# Tuning a nanobody against AP-1 sigma-1A

The target is isoform 2 of AP-1 complex subunit sigma-1A.

Target sequence: MMRFMLLFSRQGKLRLQKWYLATSDKERKKMVRELMQVVLARKPKMCSFLEWRDLKVVYKRYASLYFCCAIEGQDNELITLELIHRYVELLDKYFGSVCELDIIFNFEKAYFILDEFLMGGDVQDTSTFPFSH

Starting nanobody (numbered sequentially, not by an antibody scheme): QVQLVESGGGLVQAGGSLRLSCAASGYTIDDYIMGWFRQAPGKEREGVAAMFTPINDALYADSVKGRFTISRDKGKNTVYLQMDSLKPEDTATYYCAALDQRGDVSQRWQWGQGTQVTVSS

The two are predicted to dock like this:
């Protein structure tokens, strides 16, 4: 299952977070800081997959934003990367661009699109994509 | 439920400055994204500035970048919008807003009542 999804800037500024398991605020902040450092240190040619703690991390950069998903060992990295592509397409379609300002000022819509798209991390099979509303 | 009270609006000449204040109660501003929005008559409400707490990071709409500054006073649980080099097109009702970004609670901006800013030419 997906554990969390992060959107952060090239400068390491967190813009959106969605957590699918109960995690304390202290632990969330620590994990976010550590994962952003690891992802941002990677060179552009490195693949979109890495191992971090007991998780698999799938990430992709679009314009100024990194889209980052943490999944469990049994989950499919390639399907997760396709989820990222599809979410970016939905954001682009809805806002006309994928930039920090649009996400922040339309935060409710960005979260709504994510929730409708994923239908919750614990219950969703990453091979299944909801496309409404 | 957060309560947000804006103040500091008024009438000002073009090129002038105003400082808006937003006092928050019900919880601390450190747990939220704090933002300023504005709405001119006959237009939709638009985002002006947002601050991510606790990392003290700010983003601005292009139309106000370099002229407006969002800031906070943690001790007073208050957010500010310093507005410099004001233009007639900045005339609007300005709203303070708060958002819990954790995604496991209601994911809506919660709004103050607004304060009027009028910039005369």
């Amino acid at each position: 299952m997906m554990r969390f999804m992060l959107l952060f800037s090239r400068q390491g500024k967190l813009r959106l977070q969605k957590w699918y398991l109960a995690t304390s605020d202290k632990e969330r902040k620590k994990m976010v800081r550590e994962l952003m450092q690891v992802v941002l240190a990677r060179k552009p040619k490195m693949c979109s997959f890495l191992e971090w703690r007991d998780l698999k991390v799938v990430y992709k950069r679009y314009a100024s934003l990194y889209f980052c998903c943490a999944i469990e060992g049994q989950d499919n990295e390639l399907i997760t990367l396709e989820l990222i592509h599809r979410y970016v397409e939905l954001l682009d379609k809805y806002f006309g661009s994928v930039c920090e300002l649009d996400i922040i000022f339309n935060f409710e819509k960005a979260y709504f699109i994510l929730d409708e798209f994923l239908m919750g991390g614990d219950v969703q099979d990453t091979s299944t994509f909801p496309f409404s509303h | 439920q957060v309560q947000l009270v804006e103040s500091g609006g008024g009438l000002v000449q073009a090129g002038g400055s105003l400082r808006l204040s937003c006092a928050a109660s019900g919880y601390t501003i450190d747990d939220y994204i704090m933002g300023w929005f504005r709405q001119a008559p006959g237009k939709e409400r638009e985002g002006v500035a947002a601050m991510f707490t606790p990392i003290n990071d700010a983003l601005y709409a292009d139309s106000v970048k370099g002229r407006f500054t969002i800031s906070r006073d943690k001790g007073k649980n208050t957010v500010y919008l310093q507005m410099d080099s004001l233009k007639p097109e900045d005339t609007a009702t300005y709203y303070c807003a708060a958002l819990d970004q954790r995604g496991d609670v209601s994911q809506r901006w919660q709004w103050g009542q607004g304060t009027q800013v009028t910039v005369s030419s």

All structures and binding outcomes here are predictions from modeled interfaces, not measurements.

## 1. L99Q

Polar glutamine replaces leucine in the nanobody's CDR3. The starting design cannot be placed reliably on the target, so L99 has no known partners. The mutant underperforms in silico, and its placement is also uncertain. The start remains the running best.

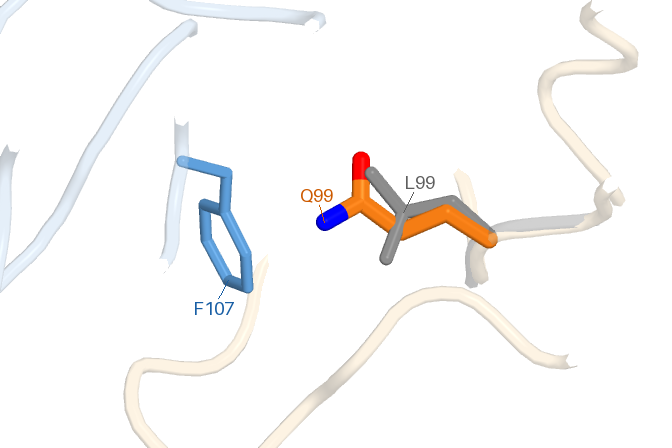
L99Q near target F107, with the old binder laid onto the new pose (old side chain gray, new one orange, target residues blue). Each close-up shows one of several predicted models, with close polar atoms joined by dashes; the description keeps to bonds found in a majority of the models.

## 2. F52L and Q101L

Leucine replaces both F52 in CDR2 and Q101 in CDR3, neither of which has defined contacts. Together they underperform the start in silico. No trustworthy pose emerges, and their effects cannot be separated.

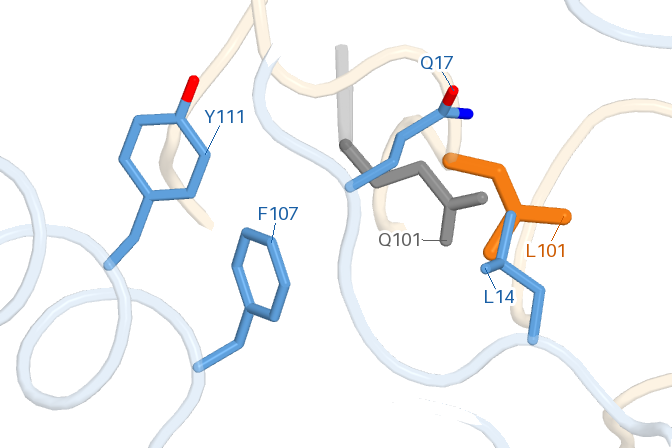
Q101L with target L14, Q17, F107 and Y111.

## 3. L59F

CDR2's L59, also without established partners, becomes a larger aromatic residue. In silico, this underperforms the start, with no dependable contacts to explain why.

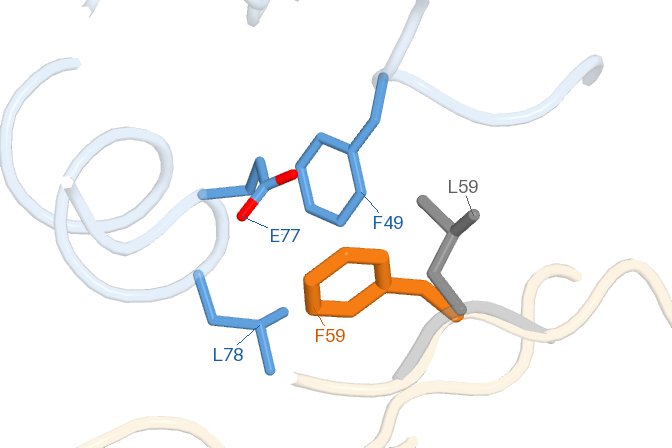
L59F near target F49, E77 and L78, with the old binder laid onto the new pose.

## 4. D57S

Serine removes a negative charge from CDR2, where D57 has no assigned partner. The mutant underperforms in silico and its pose is unresolved, so the aspartate stays.

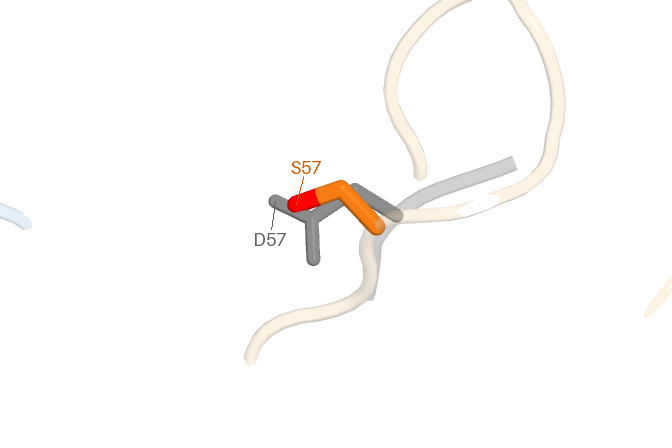
D57S, with the old binder laid onto the new pose and no target residue close enough to draw.

## 5. L59M and R102Q

Flexible methionine replaces L59, while glutamine removes the positive charge of CDR3's R102. Neither old residue has reliable contacts. The pair underperforms in silico, again without a credible pose, and the start is kept.

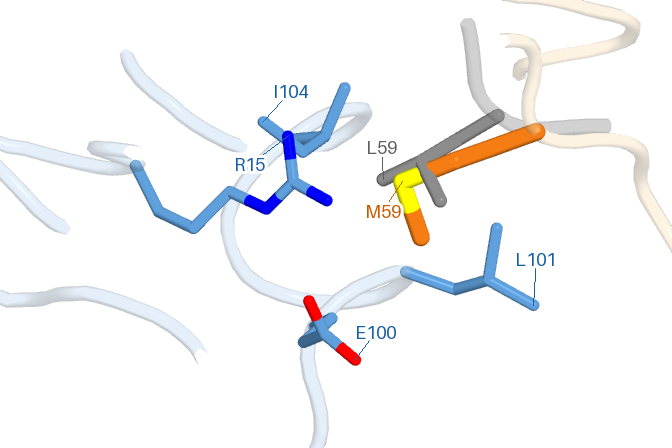
L59M with target R15, E100, L101 and I104.

## 6. Q107P

Proline replaces CDR3's Q107, whose partners are likewise unknown. This mutant outperforms the start in silico and becomes the running best.

There is now a credible pose, with binder P107 against the helical target residues F107 and Y111. Proline's nonpolar ring suits aromatic surfaces, and its restricted backbone may help hold the loop in shape.

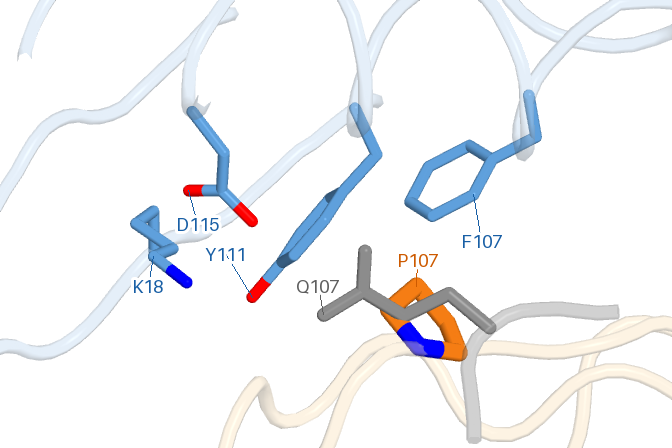
Q107P with target K18, F107, Y111 and D115.

## 7. W109H

CDR3's W109, which rests against target E108 and makes a backbone hydrogen bond with it, becomes histidine. The replacement underperforms the running best in silico.

H109 touches target F107 and E108 and hydrogen-bonds to the latter, but binder I55 loses contact with target K13. The smaller ring may support the overall pose less well. Tryptophan stays.

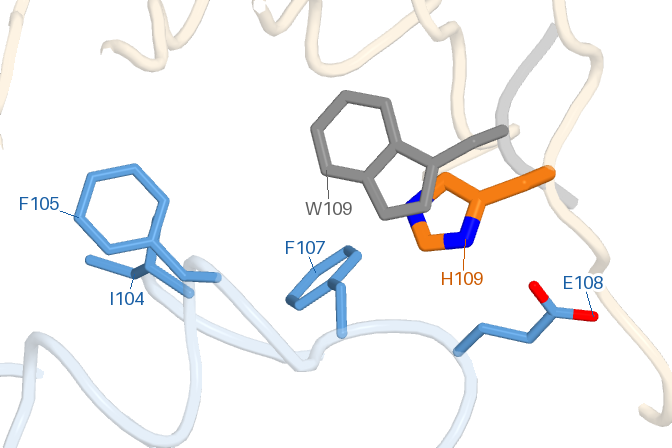
W109H with target I104, F105, F107 and E108.

## 8. P107E

Glutamate replaces the binder proline lying against target F107 and Y111. In silico the mutant underperforms, and the pose becomes unreliable again. Like the original glutamine, glutamate is flexible and polar, so it probably offers neither proline's constraint nor its fit to the aromatic patch.

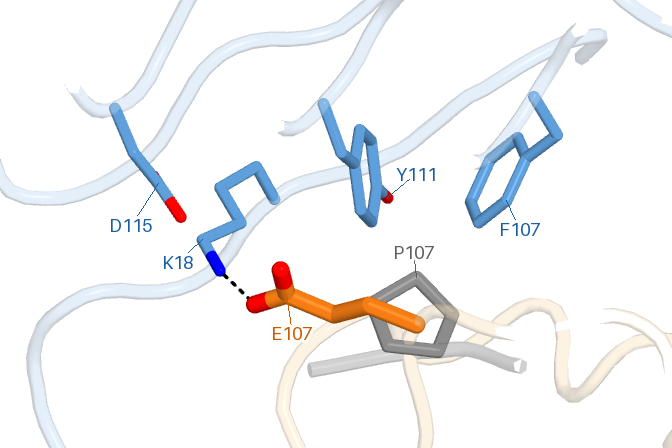
P107E with target K18, F107, Y111 and D115.

## 9. R108Y

CDR3's R108 only grazes target E108, despite their opposite charges. With tyrosine in its place, the mutant outperforms the running best in silico and takes over.

Binder Y108 lies against target E108 and F112, suggesting that a broad ring serves this helix face better than a positive charge. The backbone hydrogen bond from binder W109 to target E108 disappears, while binder P107 gains a backbone-to-backbone bond with that residue.

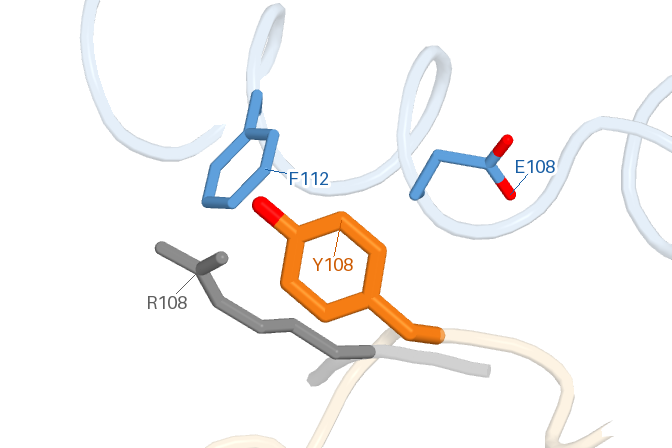
R108Y with target E108 and F112.

## 10. G103K

CDR3's G103, in marginal contact with target Y111, gains a long, positive side chain. The result underperforms the running best by a wide margin in silico.

K103 merely brushes target R28 and Y111. Binder R102 loses its salt bridge to target D25, and binder P107 its backbone bond to target E108. The loop may need glycine's small size or backbone freedom.

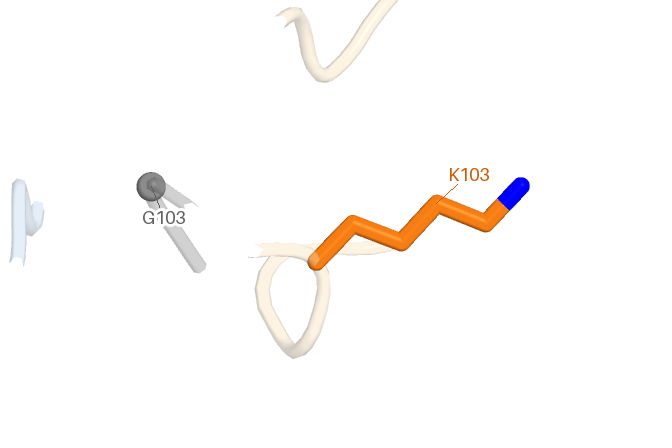
G103K, with the old binder laid onto the new pose and no target residue close enough to draw.

## 11. G103E

The same glycine, at the edge of target Y111, now becomes negative glutamate. This mutant also underperforms heavily in silico.

E103 finds no lasting partner, and binder P107 again loses its backbone bond. Since both charges fare badly, the loss of glycine is a likelier cause than the sign of the charge.

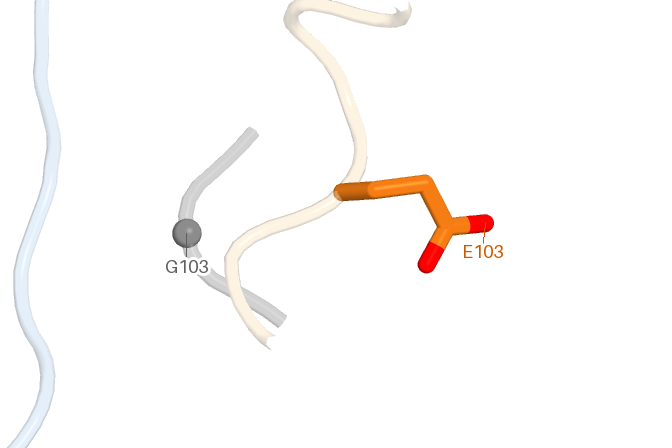
G103E, with the old binder laid onto the new pose and no target residue close enough to draw.

## 12. R102H

Histidine replaces binder R102, which contacts target D25 and forms a salt bridge with it. In silico, the mutant greatly underperforms the running best.

H102 instead touches and hydrogen-bonds to Q17 on a target strand. Binder L59 gains contact with target L101, but binder P107 loses its backbone bond. Shorter and mostly neutral, histidine probably cannot maintain the link to D25, and the loop may settle differently. Arginine stays.

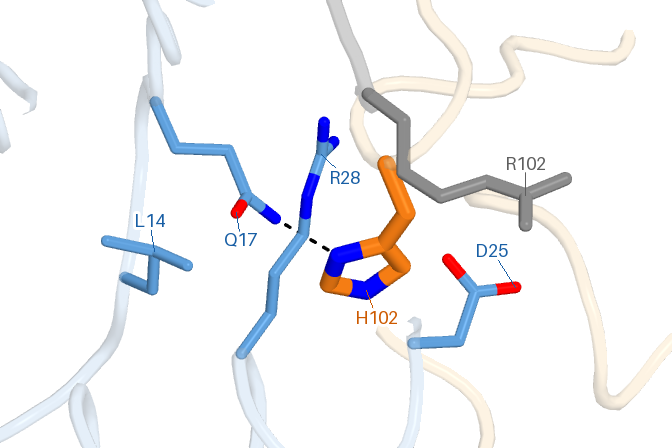
R102H with target L14, Q17, D25 and R28.

## 13. P107H

Binder P107 now touches target F107, Y111 and F112, alongside its backbone bond to target E108. Replacing it with histidine gives a mutant that underperforms in silico.

H107 keeps the first two contacts but loses F112 and the bond. A ring alone seems insufficient, which supports a role for proline's backbone geometry.

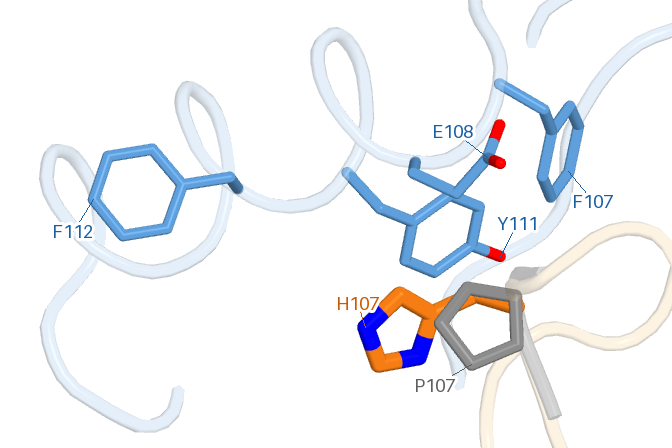
P107H with target F107, E108, Y111 and F112.

## 14. D57G and D104G

Two binder aspartates become glycine. D57 touches target K13 and forms a salt bridge with target R15, while CDR3's D104 pairs with target R28. The mutant severely underperforms in silico and can no longer be placed reliably.

Lost charge pairing and looser loops are both plausible causes, though neither replacement can be singled out. Both aspartates stay.

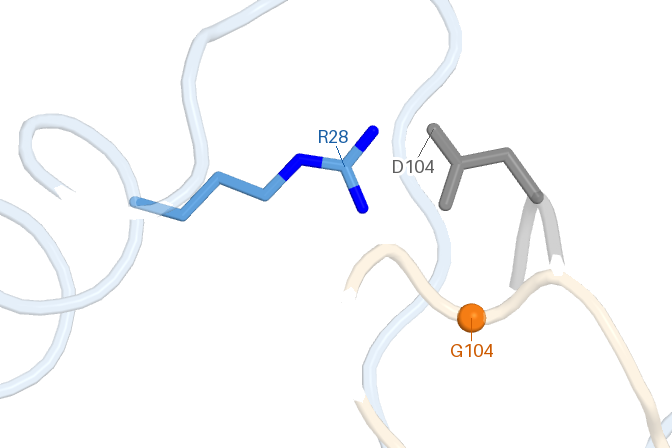
D104G near target R28, with the mutant laid onto the earlier design's pose.

## 15. L99I and S106E

In CDR3, isoleucine replaces L99, which rests against target F107, and glutamate replaces S106, which has no consistent partner. The pair outperforms in silico and becomes the running best.

Binder I99 touches target F107 and E108, and binder E106 reaches target F112. Binder I33 gains contacts with target I104 and F107, as does binder F52 with target L14. Three polar links go: binder R102's salt bridge, binder P107's backbone bond, and binder W109's hydrogen bond to the backbone of target I104. Broader nonpolar contact may outweigh these losses, but neither replacement can take the credit alone.

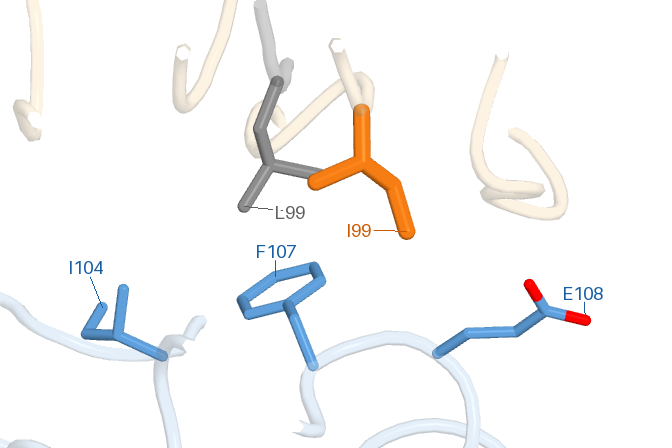
L99I with target I104, F107 and E108.

## 16. I55Q

CDR2's I55, which leans on the target loop residue K13, becomes glutamine. The mutant roughly matches the running best in silico. Q55 only skims target K13 and L14, so close contact here appears to matter little. Isoleucine is retained.

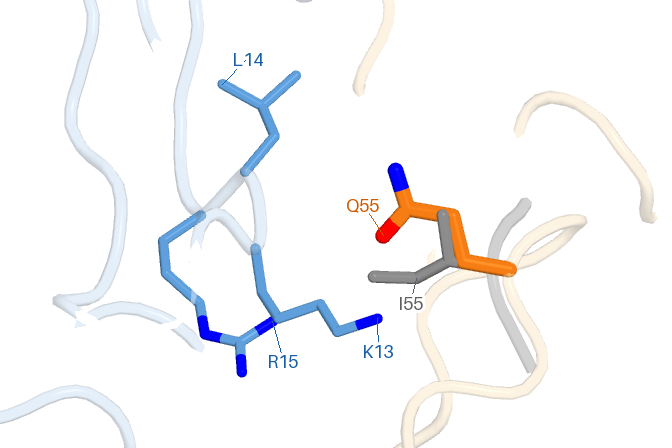
I55Q with target K13, L14 and R15.

## 17. I33L

CDR1's I33 sits against target I104 and F107 and is replaced by its isomer, leucine. In silico, this underperforms the running best.

L33 keeps both partners, but binder A50, F52 and I55 lose their contacts with target F105, L14 and K13, respectively. The different branching may shift how neighboring CDR2 meets the target.

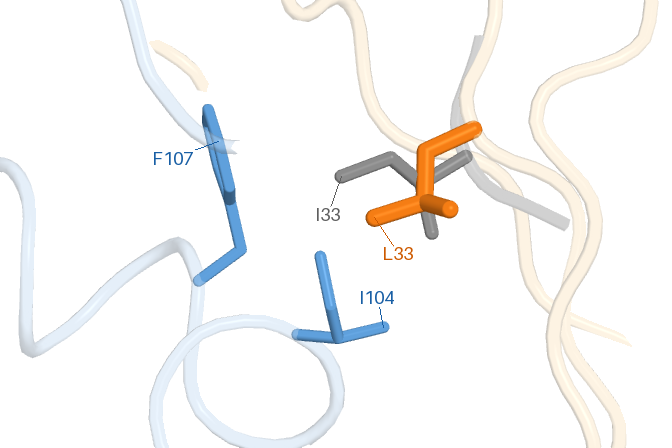
I33L with target I104 and F107.

## What this target wants from a binder

The overall best is mutant 15, carrying L99I, S106E, Q107P and R108Y. It far outperforms the start in silico and has a confidently modeled interface.

Final sequence: QVQLVESGGGLVQAGGSLRLSCAASGYTIDDYIMGWFRQAPGKEREGVAAMFTPINDALYADSVKGRFTISRDKGKNTVYLQMDSLKPEDTATYYCAAIDQRGDVEPYWQWGQGTQVTVSS

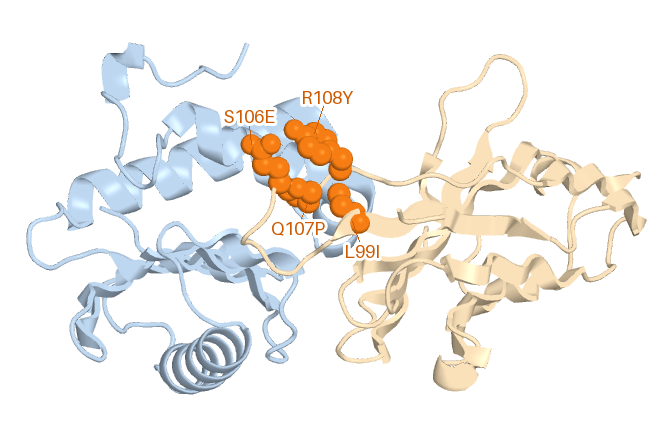
The final complex, with the target pale blue, the binder pale orange and side chains that differ from the start as orange spheres.

The predictions favor nonpolar and aromatic coverage of the target's helical surface from L101 to F112. On the binder, that means proline at 107, tyrosine at 108, tryptophan at 109 and isoleucine at 33, with I99 and E106 supported as a pair. Binder L59 and A50 add to this coverage, as does framework F37, though their individual contributions are unresolved.

Around that patch, the predictions favor acidic partners for the target's basic residues: binder D57 pairs with target K13 and R15, and binder D104 with target R28. Binder Q101 hydrogen-bonds to target Q17, and binder G103 makes a backbone bond with target W19. Arginine is preferred to histidine at binder position 102, although its salt bridge is absent from the final model.

In the binder, the predictions argue against a charged side chain at 103, giving up proline at 107, or removing both aspartates. Position 55 tolerates glutamine, whereas at 33 even an isomer is disfavored.